# Editing a minibinder against a Streptomyces S1 motif protein

The binder covers a patch of strands and loops on an S1 motif domain-containing protein from Streptomyces, where aromatic rings lie among mostly positive charges.

Target sequence: MGPLPGEYRVVGTITELATRPVPAKFPDTAPDREARLVLDVRAVRGFLGRRDPARLGCTRFFAAPGAAERFRVGDTVAVTVRRSRPWVARAVEPATGPQWRAGR

Starting minibinder, 76 residues: MKAFLKKPITAVDKDDESLIIPKGTLVAVEFIDNNLAVIYAYSKEKGKEYSFPVKVNSDSEERKKEKISKYVVERQ

Every structure and outcome here is computed, not measured. Each round edits the current lead, initially the starting design. Residues belong to the binder unless labelled as the target's.

## Round 1: A3K, G24D, K65L

What follows from editing strand 1, a loop and the helix together?

Prediction: The design ranks higher and becomes the current lead. None of these positions steadily touches the target, before or after. Elsewhere, E30 gains a salt bridge with target R36 while approaching the like-charged target E34, and K2 loses its hydrogen bond to the backbone of target K25. The benefit may be indirect.

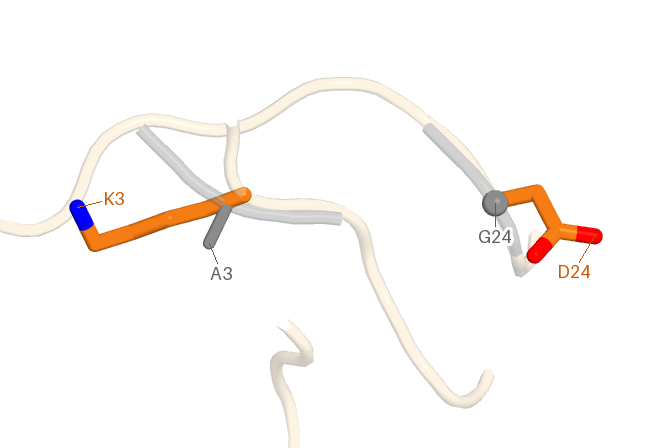
A3K and G24D, with old side chains gray and new ones orange; target residues, blue in close-ups, are too distant to appear. Throughout, dashed lines are the polar contacts of just the one model drawn; the description keeps to bonds found in a majority of the models.

## Round 2: I32L, Y40K

How do leucine in strand 4 and lysine in strand 5 fare?

Prediction: They rank far lower, and the binder cannot be placed reliably. I32 had rested against target R60, F62 and W87, and Y40 against target K25 and F26. Lysine may be repelled by target K25, though either edit could be responsible.

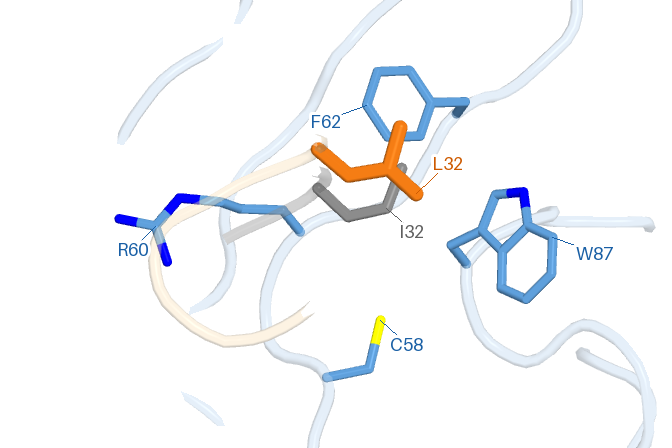
I32L beside target C58, R60, F62 and W87.

## Round 3: V12D, L36N, Y42Q

What happens when strands 2 and 5 become more polar?

Prediction: The modelled interaction gets weaker. Position 12 trades packing against target R85 for a salt bridge with it. Position 36 keeps target W87 but loses target C58, while position 42 keeps target F26 but loses target T29. S51 and P53 also reach target R85, but D16 and E30 lose their bonds to target S84 and R36, respectively. The losses apparently outweigh the gains.

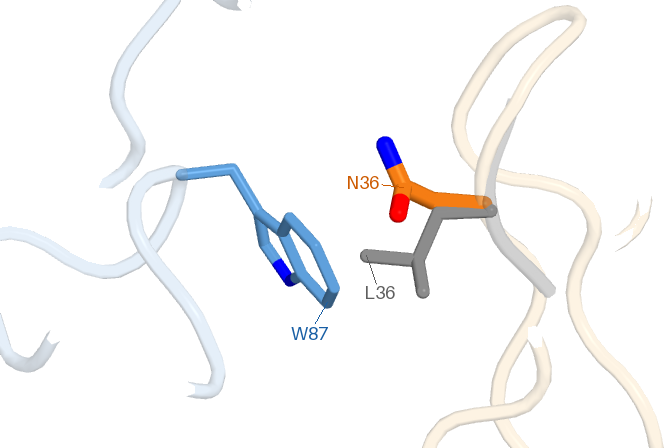
L36N near target W87, with the old binder overlaid on the new pose.

## Round 4: I32H, L36D

Do histidine and aspartate suit strands 4 and 5?

Prediction: This pair underperforms badly in silico, leaving no dependable binding arrangement. I32 and L36 both lay against target W87, so polar replacements probably spoil its nonpolar cover.

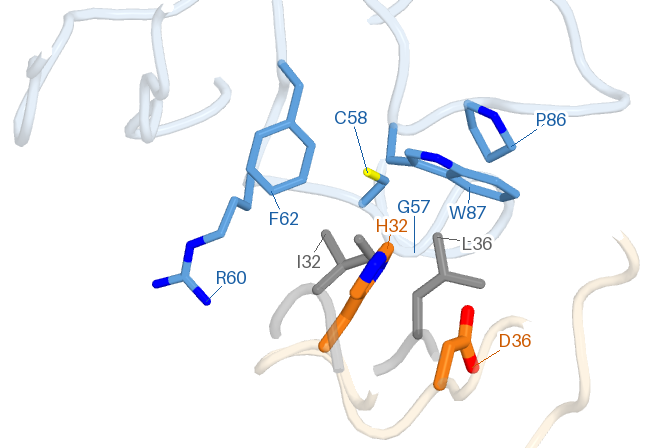
I32H and L36D among target C58, R60, F62 and W87.

## Round 5: V12D, L36S, Y40W

What if two polar strand edits accompany a larger ring?

Prediction: The result is far inferior by the score, and its placement is uncertain. V12 had packed against target R85, L36 against target C58 and W87, and Y40 against target K25 and F26. Serine may leave a gap, or tryptophan may crowd its neighbours.

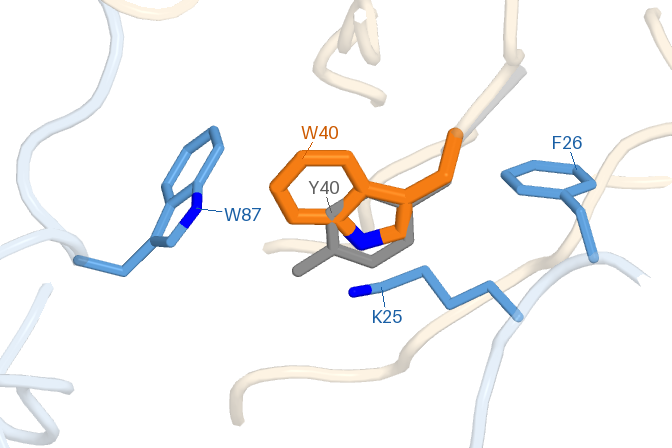
Y40W with target K25, F26 and W87.

## Round 6: L65K, K70P

What comes of restoring one lysine and replacing another with proline in the helix?

Prediction: The ranking is essentially unchanged, and the current lead stays. Proline often disturbs helices, but neither position has a lasting target contact in either design, which may explain the tolerance.

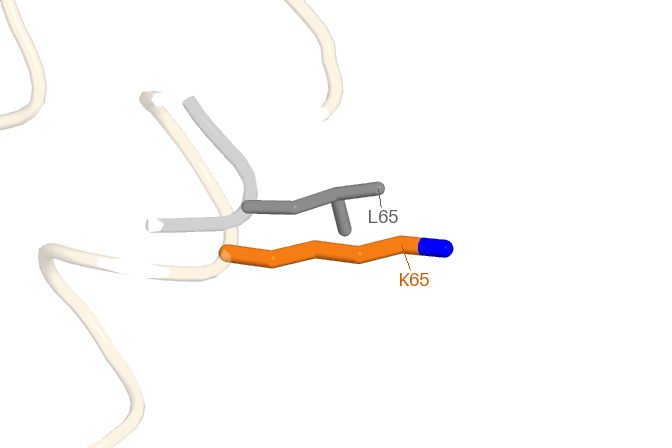
L65K, with no target residue nearby.

## Round 7: I32L

How does this strand 4 edit behave alone?

Prediction: It ranks far worse. Leucine retains the backbone hydrogen bond to target R60 and the packing against target F62 and W87, but stops packing against that arginine. E30 also moves away from target E34. Since leucine and isoleucine differ only in branching, shape seems critical here, and this edit could account for much of round 2.

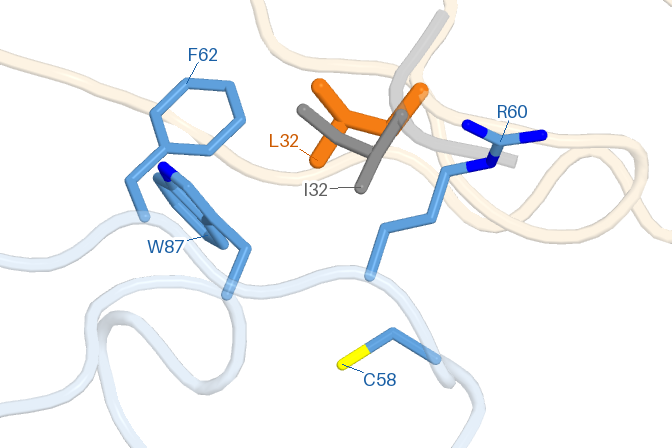
I32L amid target C58, R60, F62 and W87.

## Round 8: D13E, L26I, S51G

How do conservative edits in strand 2 and a loop combine with glycine in strand 6?

Prediction: The modelled interaction gets much weaker. E13 gains a backbone hydrogen bond to target R85, N35 settles against target G57, and position 26 still only grazes target F26. However, position 51 nearly loses target W87, and E30 loses target R36 and F62. Glycine may both remove packing and loosen the strand, although its effect is not isolated.

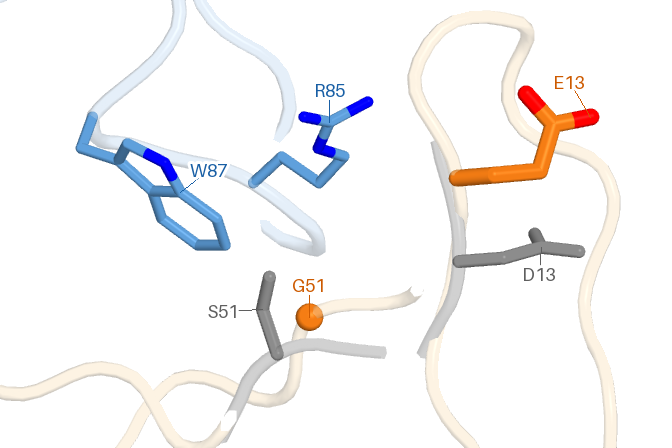
S51G and D13E with target R85 and W87.

## Round 9: K14A, Y40M, E49Y

What does removing two charges and swapping tyrosine for methionine do?

Prediction: The variant ranks much lower, with no trustworthy pose. The backbone of loop residue K14 had bonded to target R85, while Y40 packed against target K25 and E49, in strand 6, paired with its charge. Disturbing both partners of that lysine is a plausible cause.

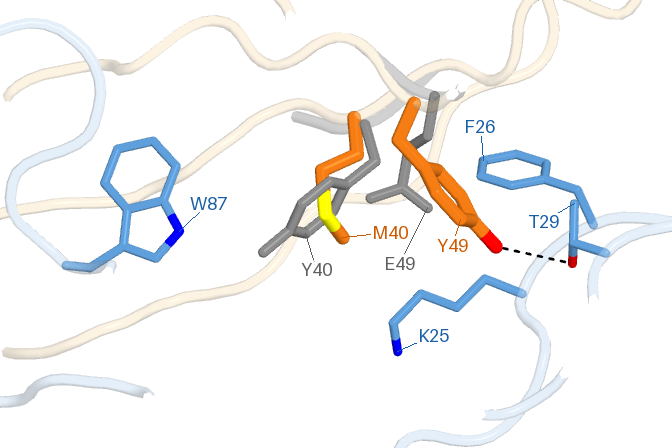
Y40M and E49Y near target K25, F26, T29 and W87.

## Round 10: L26Q, V38I

Where do a polar loop edit and a slightly larger strand 5 residue leave the design?

Prediction: It underperforms heavily in silico, and its position on the target is unresolved. L26 had only brushed target F26, whereas V38 sat against target W87. There may be no room for an extra methyl group, or glutamine may unsettle the binder's fold.

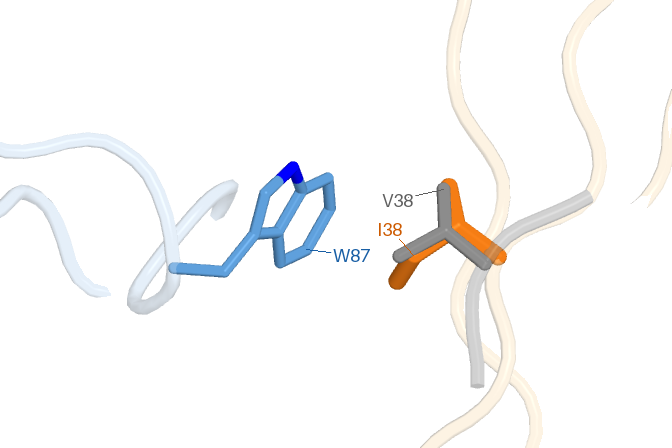
V38I beside target W87.

## Round 11: D33V

Does valine suit this strand 4 position?

Prediction: By the score, it is greatly inferior. Aspartate packed against target C58 and hydrogen-bonded to the backbone of target T59. Valine leans on target R60 instead, and L36 also loses target C58. The polar anchor, which valine's side chain cannot supply, appears to matter.

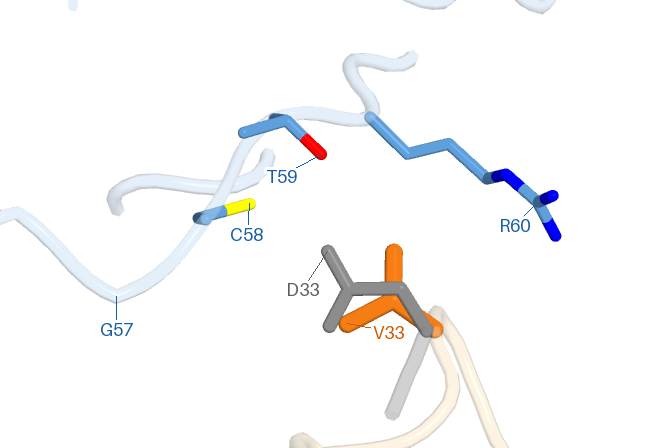
D33V with target G57, C58, T59 and R60.

## Round 12: N35L

Does leucine suit the loop between strands 4 and 5?

Prediction: The modelled interaction gets stronger, and N35L joins the current lead. Asparagine hardly reached target G57, while leucine lies against both target G57 and C58. It probably extends the nonpolar contact made by neighbouring L36.

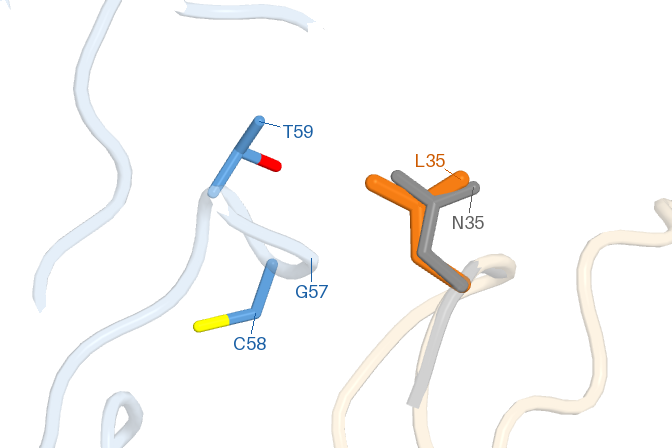
N35L with target G57, C58 and T59.

## Round 13: A41N

What does an amide in place of alanine do in strand 5?

Prediction: The design ranks lower. Both residues merely skim target F26, but K14 loses its backbone hydrogen bond to target R85. That suggests an indirect shift, which the local contacts do not explain.

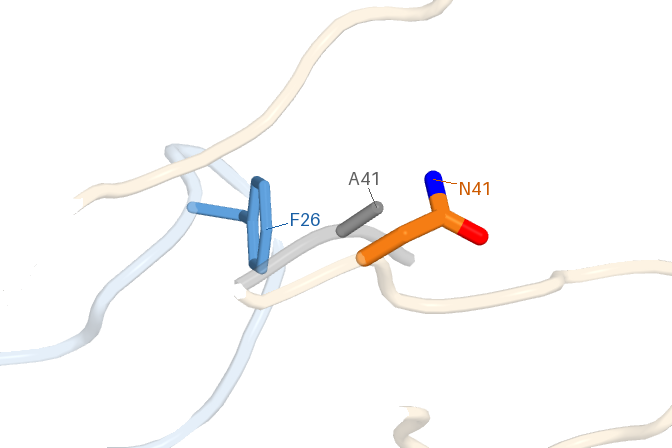
A41N near target F26.

## Round 14: I32W, V38I, S51L

How does added bulk across strands 4, 5 and 6 fare?

Prediction: It ranks far worse, and no convincing complex emerges. All three original residues touched target W87, so overcrowding around that ring is a likely reason.

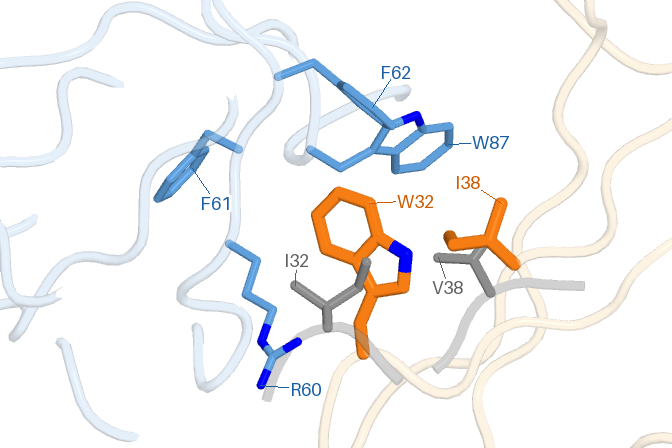
I32W and V38I with target R60, F61, F62 and W87.

## Round 15: T25S, E45K

What follows from trimming one loop residue and reversing another's charge?

Prediction: The pair outperforms the current lead in silico and is carried forward. Neither position holds a target contact before or after, so contacts leave the gain unexplained.

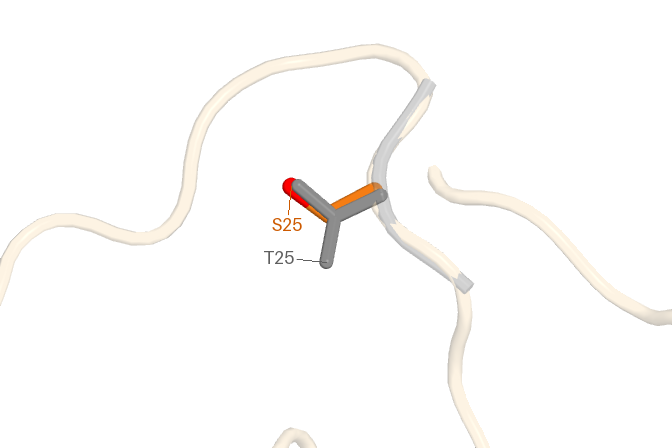
T25S, with no target residue close enough to show.

## Round 16: E49D

What happens when an acidic side chain in strand 6 is shortened?

Prediction: The modelled interaction becomes far weaker, and the edit is dropped. Glutamate formed a salt bridge with target K25, whereas aspartate only grazes target F26. D33 also loses its hydrogen bond to the backbone of target R60. The same charge apparently falls short without glutamate's reach.

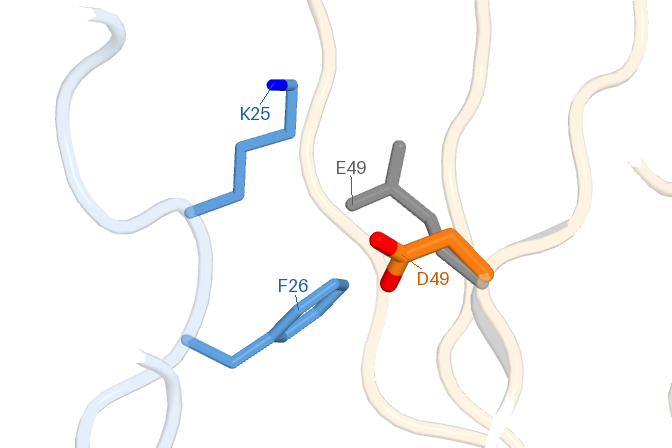
E49D with target K25 and F26.

## The final design: A3K, G24D, T25S, N35L, E45K, K65L

The best design comes from round 15 and ranks far higher than the start.

Final sequence: MKKFLKKPITAVDKDDESLIIPKDSLVAVEFIDNLLAVIYAYSKKKGKEYSFPVKVNSDSEERKLEKISKYVVERQ

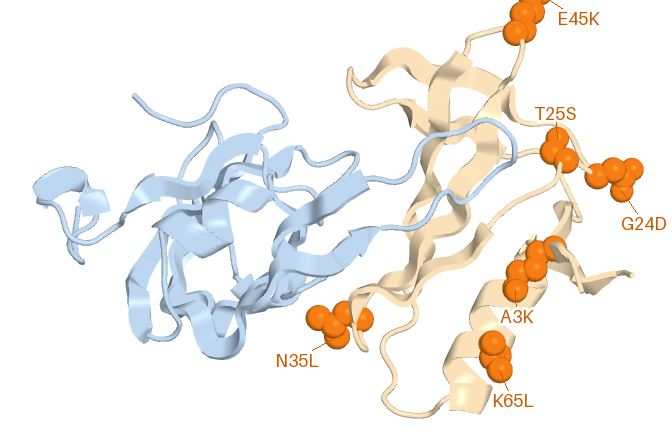
The final complex, with the target pale blue, the binder pale orange and side chains that differ from the start as orange spheres.

## What this target wants

The predictions favor closely fitted packing around target W87, supplied by I32, L36, V38, S51 and P53. Isoleucine at 32 has the clearest support, since even leucine ranks far lower. Nearby, they favor aspartate at 33 for bonding to the target backbone and leucine at 35 for covering target G57 and C58.

Around target K25 and F26, they favor the long acidic side chain of E49 and, on evidence from combined edits only, tyrosines at 40 and 42. D16 and E30 form salt bridges with target R82 and R36, respectively, but were never edited.

The predictions argue against shortening E49 or making position 33 nonpolar and, less conclusively, against adding polarity or bulk around target W87.